The target is a DUF5335 family protein from Pseudonocardia, possibly a single domain of it: MSESGAKSAHDDWRRTLDQLTAEHLGDKVTIELVDPTLGHQHEAEQKPFAYANYDHKDDVVIVAVGQDSPDEPILRHMVWHPKEINVADDPSLPPAFRVVEPDGTTTLVTFFHQTVPA

The starting antibody Fv, with heavy (HC) and light (LC) chains each numbered sequentially: VH: EVQLVESGAEVKKPGASVKVSCKASGYTSPINFIHWVRQAPGQRLEWMGWIIPSSGVTKYSQKFQDRVTITRDTSASTAYMELSSLRSEDTAIYYCARLDIDIDYYSGGNLLKFTFYWGQGTLVTVSS VL: QSALTQPASVSGSPGQSITISCTGTSSDIGRYDIVSWFQQHPGKAPKLMLYDVSSRASGVSSRFSGSKSGNTASLTISGLQAEDEADYYCSSPRKGAAWVFGGGTKLTVL

In silico complex, binder last:
């Protein structure tokens, strides 16, 4: 049985984010919010990556991160009604993707593999 | 409680194909992988590949990529592994195993956990 | 793709502690803190004992503990009991979204 054939561009988003999740198990992420008016802000810095997915039923991208400490709240960054999702494909840069909202607000997610400190 | 129930034992001739099913029930984490792992008689566990049921994304072991196809039916909560061009050395127990990525809210809601659940296994016998 | 290296067999007497090693590379055990340990009795499916290096699965005795240093993960069983006699396997992700299992260790309780 096939997956009912080819789907919309949003099926491509689901597959892209699931592939990124599988490729970055155990990595750390930095989530930056770039707002046309407010500028560049960090939402999470070097936090344990849990998953990224696209929920097509609710039309939302979810980027979930765990914590380095039990005292810190779990972060689920949600981007509602995304306009674009772009994956960085330049091997000279850290792996990353971005989610662009209709008003130009952009969530940038950058992956870091962190080896055991020396 | 997560449960994985596989289809029944199969007897096949060389050159045929086999399709094993794995039906999942119980709690579903936001992201999960269905792995397929085989074990020939008296041998070690050998990873064949995985599928993420929500998207259908797969990854295959290089050893099996030319002969294995992993699919799913989301309406039936079932994954499938099909192995083609069977040989006698493909005689093995074929397991599905589900890996969940979850956030453990029990311990204050702060810990990631990566847990496995196993099906009961499906014996596939390939004999001439 | 090479398996993670485990000793082929380990034995111990009731009440002793034993340790099973699982050695990989910087592309698997050394890269990920997603090490699982499975117990398999003859004719049965594997059962999850430990996940994420050192976390015990539901219902697993505190006699089972796990650790990792560099490219080697370890499973320690204290207070060895007859029911612990089984095959034990480790697993880890490997770079490129692949997975790998150890070759297995037969634990005999004498």

All structures and outcomes here are computed predictions, untested by experiment.

Round 1 is LC I34L, where the isoleucine rests against target L25. Were the binder to take this change, predicted binding would improve. Leucine keeps that contact, and HC F114 replaces LC Y32 against L25, so moving the side chain's branch may let its neighbours settle better. This variant becomes the current lead.

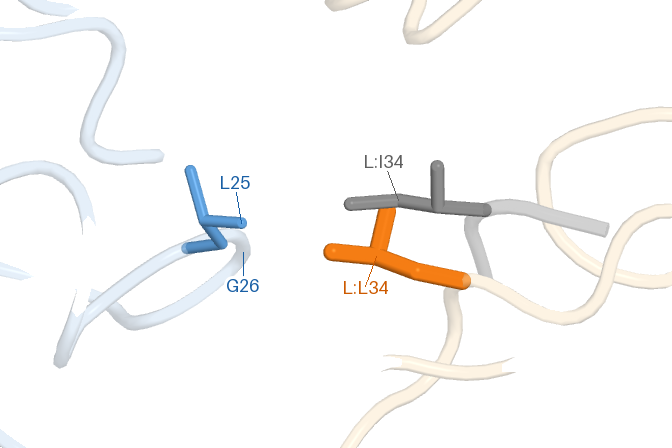
LC I34L beside target L25 and G26, with the old side chain gray, the new one orange and target residues blue. Dashes in these pictures mark polar contacts in a single prediction; the text goes by what most predictions agree on, which may be fewer bonds.

Round 2 is HC S54D + HC V57R + HC L111V + LC L34M. The old residues, respectively, hydrogen-bond to target D18, touch R15 and Q19, touch Q67, and touch L25. Note on this set: predicted binding drops sharply. No reliable pose emerges, so no single change can be blamed.

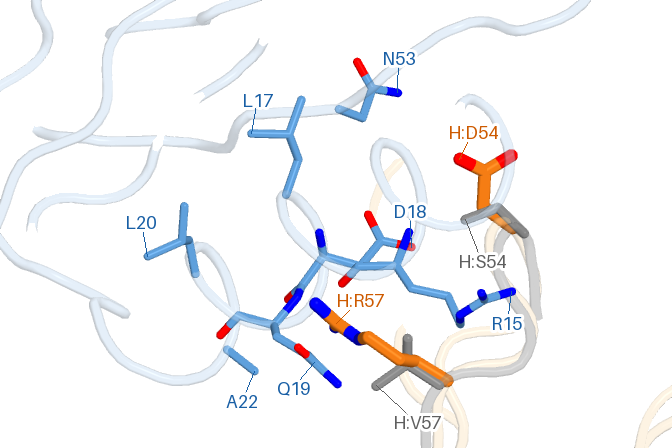
HC V57R and HC S54D, laid onto the earlier pose, near target R15, D18 and Q19.

Round 3 is HC F114W, where the phenylalanine lies against target L25. The variant is predicted to engage the target less strongly than the current lead. Tryptophan only grazes L25, G26 and F49, suggesting that its wider ring fits poorly.

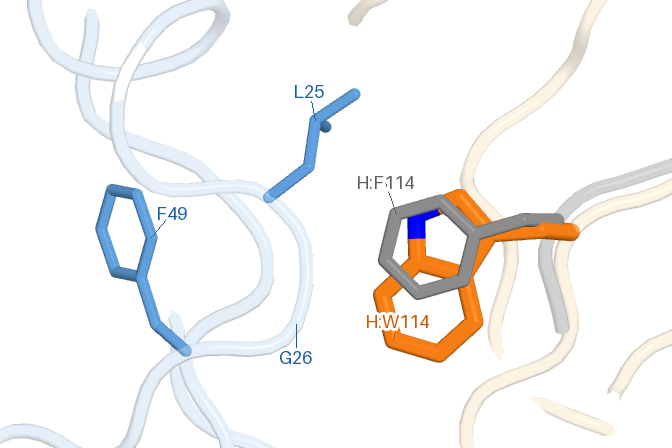
HC F114W with target L25, G26 and F49.

Round 4 is HC S54D alone, replacing the serine that hydrogen-bonds to target D18. Seemingly, its modelled affinity is far lower than the current lead's. Aspartate gains a salt bridge and a backbone hydrogen bond with target R14 but sits close to D18. Trading a hydrogen bond to that acid for like-charge repulsion probably outweighs the gains.

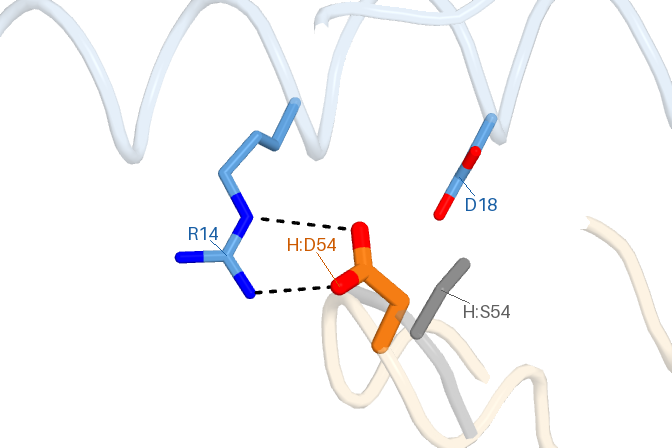
HC S54D with target R14 and D18.

Round 5 is HC I31H + HC Y105Q + LC Y32R + LC L34Y. Beforehand, HC I31 touches target Y51 and N53, HC Y105 touches I74, LC Y32 brushes E23 and L25, and LC L34 touches L25. Adopting these would bring a large predicted loss of binding. The pose shifts: HC H31 meets target R98, and LC Y34 meets D35, G39 and Q41. Altering several hydrophobic contacts together may dislodge the binder.

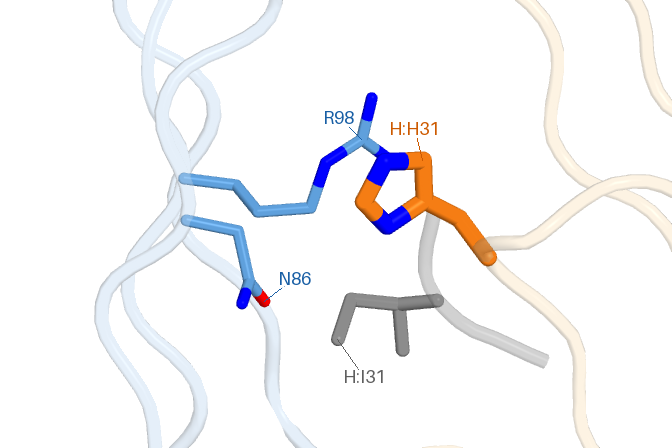
HC I31H near target N86 and R98, with the old binder laid onto the new pose.

Round 6 is LC G96D, at a glycine with no lasting target contact. Note on this change: predicted binding goes down. Aspartate finds no partner either, so the contacts do not explain the loss; nearby target E23 or reduced loop flexibility might contribute.

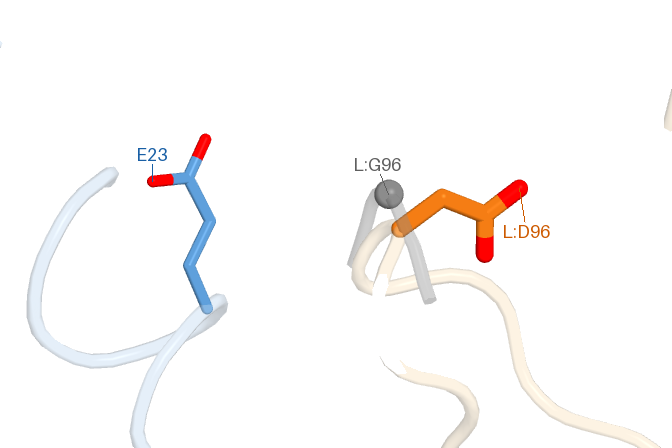
LC G96D near target E23.

Round 7 is HC I31V, trimming the isoleucine that touches target Y51 and N53. The variant is expected to engage the target more strongly than the current lead and takes its place. Valine keeps those contacts, while HC N110 gains contact with target I74 and a backbone hydrogen bond with Q67, which HC L111 leaves. The shorter side chain may let the binder seat better.

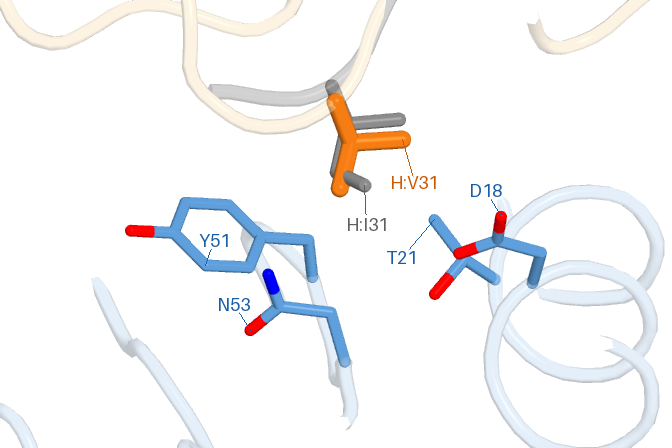
HC I31V with target D18, T21, Y51 and N53.

Round 8 is HC I52R, where the isoleucine leans on target D18. Seemingly, predicted affinity falls far below the current lead's. No dependable pose is found. Arginine could in principle pair with D18, but may be too long for a spot so close to the helix.

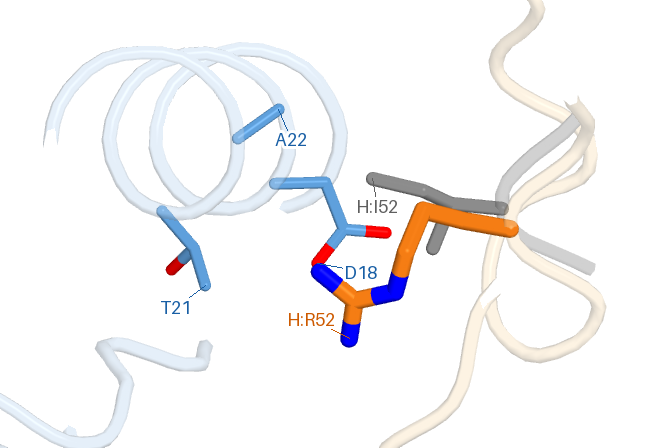
HC I52R with target D18, T21 and A22.

Round 9 is HC V57E + HC G108V + LC S26I + LC G30D. HC V57 touches target R15, HC G108 and LC G30 skim P70 and V116 respectively, and LC S26 has no stable contact. Were the binder to carry these, predicted binding would suffer greatly. The pose becomes uncertain, leaving the cause unresolved.

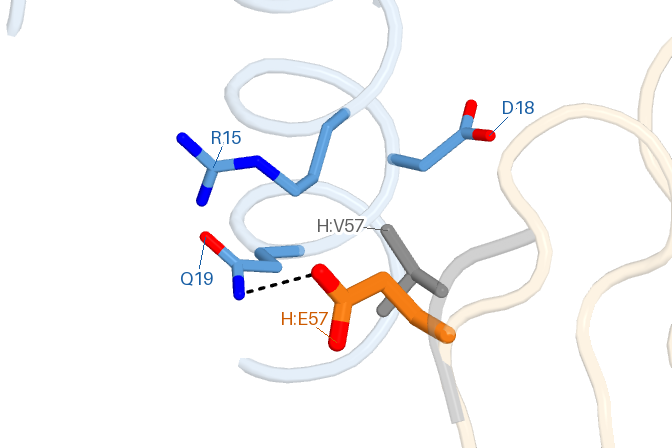
HC V57E with target R15, D18 and Q19.

Round 10 is HC L112N, where the leucine covers target P48 and A50. Note on this change: computed binding goes down. Asparagine holds no contact, and HC Y105 and N110 lose target I74. A polar amide likely suits this nonpolar patch poorly.

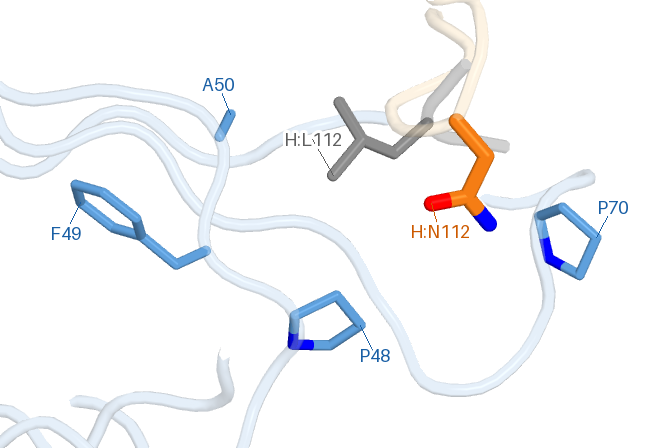
HC L112N with target P48, F49, A50 and P70.

Round 11 is HC F33L, where the ring touches target A22 and L25. The variant is predicted to engage the target far less strongly than the current lead. Leucine loses both contacts, and others lapse at target R14, Q67 and I74. Hydrophobicity alone seems insufficient without the ring's reach.

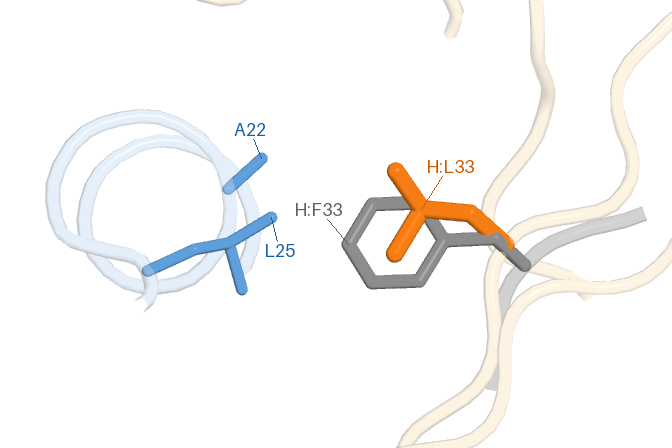
HC F33L with target A22 and L25.

Round 12 is HC S54K + HC L111H + LC R31N + LC W99L. The old residues, respectively, hydrogen-bond to target D18, touch P70, hydrogen-bond to H113, and touch L25. Seemingly, modelled affinity is lower than the current lead's. HC H111 hydrogen-bonds to the P70 backbone, but HC K54 and LC N31 only graze the target and LC L99 loses L25. Those losses may collectively outweigh the gains.

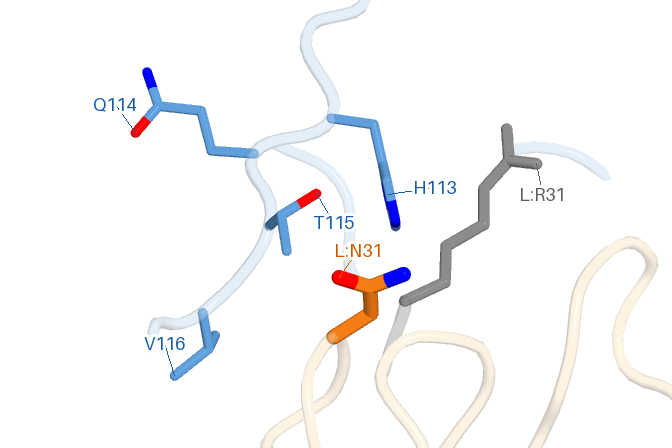
LC R31N with target H113, Q114, T115 and V116.

Round 13 is HC Y105D + HC F114R + HC T115L + LC P93K. HC Y105 touches target I74 and HC F114 touches L25; the other two lack persistent contacts. Taking these on would improve predicted binding, so all four pass into the current lead. LC K93 lies against L25 and hydrogen-bonds to the backbone of target A22, E23 and L25. HC R114 keeps L25, while HC D105 and L115 stay clear of the target. Lysine plausibly caps the exposed carbonyls at the helix end, though no variant isolates its effect.

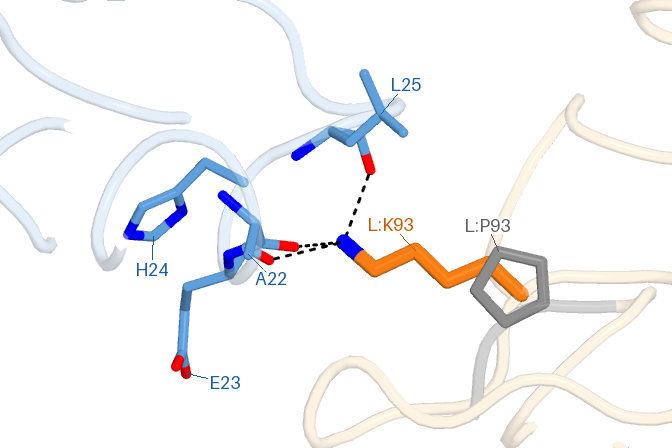
LC P93K with target A22, E23, H24 and L25.

Round 14 is HC L112F, where the leucine now touches target A50. Note on this change: predicted binding stays about level. Phenylalanine spreads over P48, F49, A50 and G66, and HC D102 forms a salt bridge with target R76. The patch apparently tolerates extra bulk without rewarding it, and leucine stays.

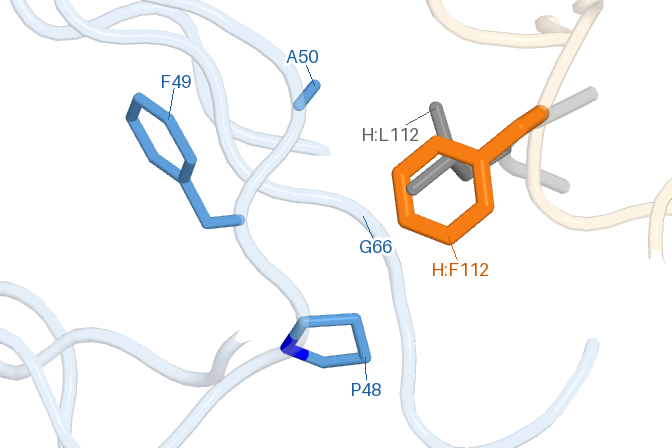
HC L112F with target P48, F49, A50 and G66.

Round 15 is HC I103Y, where the isoleucine touches target A64, I74 and R76. The variant is predicted to engage the target about as strongly as the current lead. Tyrosine keeps I74 and trades the others for V65, hydrogen-bonding to its backbone. The exchange appears even, and isoleucine stays.

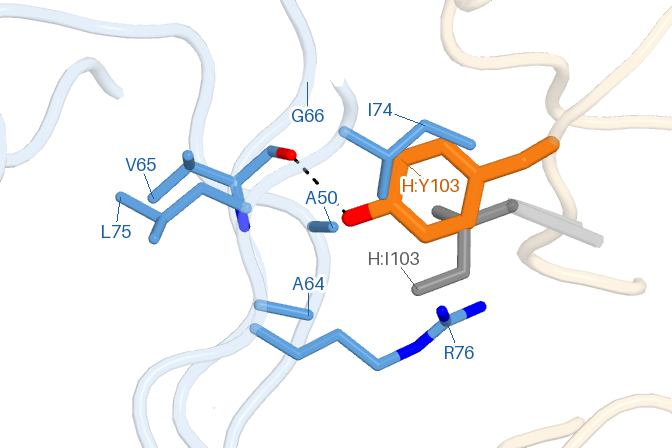
HC I103Y with target A64, V65, I74 and R76.

The best design is the round 13 variant, predicted to bind far better than the start. It carries HC I31V + HC Y105D + HC F114R + HC T115L + LC I34L + LC P93K: VH: EVQLVESGAEVKKPGASVKVSCKASGYTSPVNFIHWVRQAPGQRLEWMGWIIPSSGVTKYSQKFQDRVTITRDTSASTAYMELSSLRSEDTAIYYCARLDIDIDDYSGGNLLKRLFYWGQGTLVTVSS VL: QSALTQPASVSGSPGQSITISCTGTSSDIGRYDLVSWFQQHPGKAPKLMLYDVSSRASGVSSRFSGSKSGNTASLTISGLQAEDEADYYCSSKRKGAAWVFGGGTKLTVL

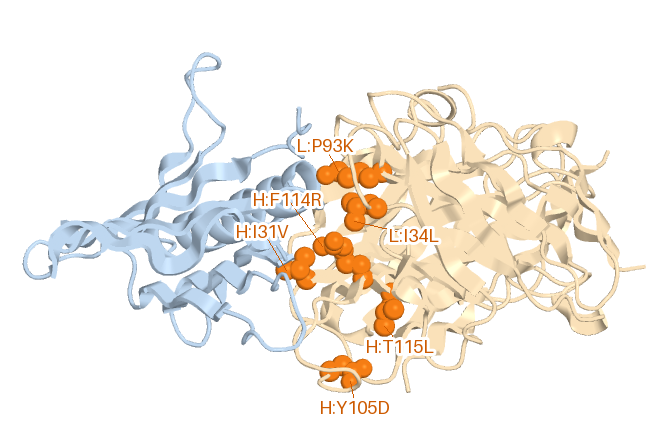
The final complex, with the target pale blue, the binder pale orange and side chains that differ from the start as orange spheres.

The predictions favor close nonpolar cover of target A22 and L25, with phenylalanine at HC 33 and leucine at LC 34. LC W99, LC K93 and HC R114 also meet L25, and the lysine bonds to the helix end, though these choices are tested only in combinations. At target D18, they favor a small neutral hydrogen-bond donor at HC 54 and compact isoleucine at HC 52. Along the strands, valine at HC 31 suits target Y51, leucine or phenylalanine at HC 112 suits A50, and isoleucine or tyrosine at HC 103 suits I74.

They argue against an acid at HC 54 or LC 96, arginine at HC 52, tryptophan at HC 114, leucine at HC 33 and asparagine at HC 112. Added contacts alone do not guarantee better predicted binding.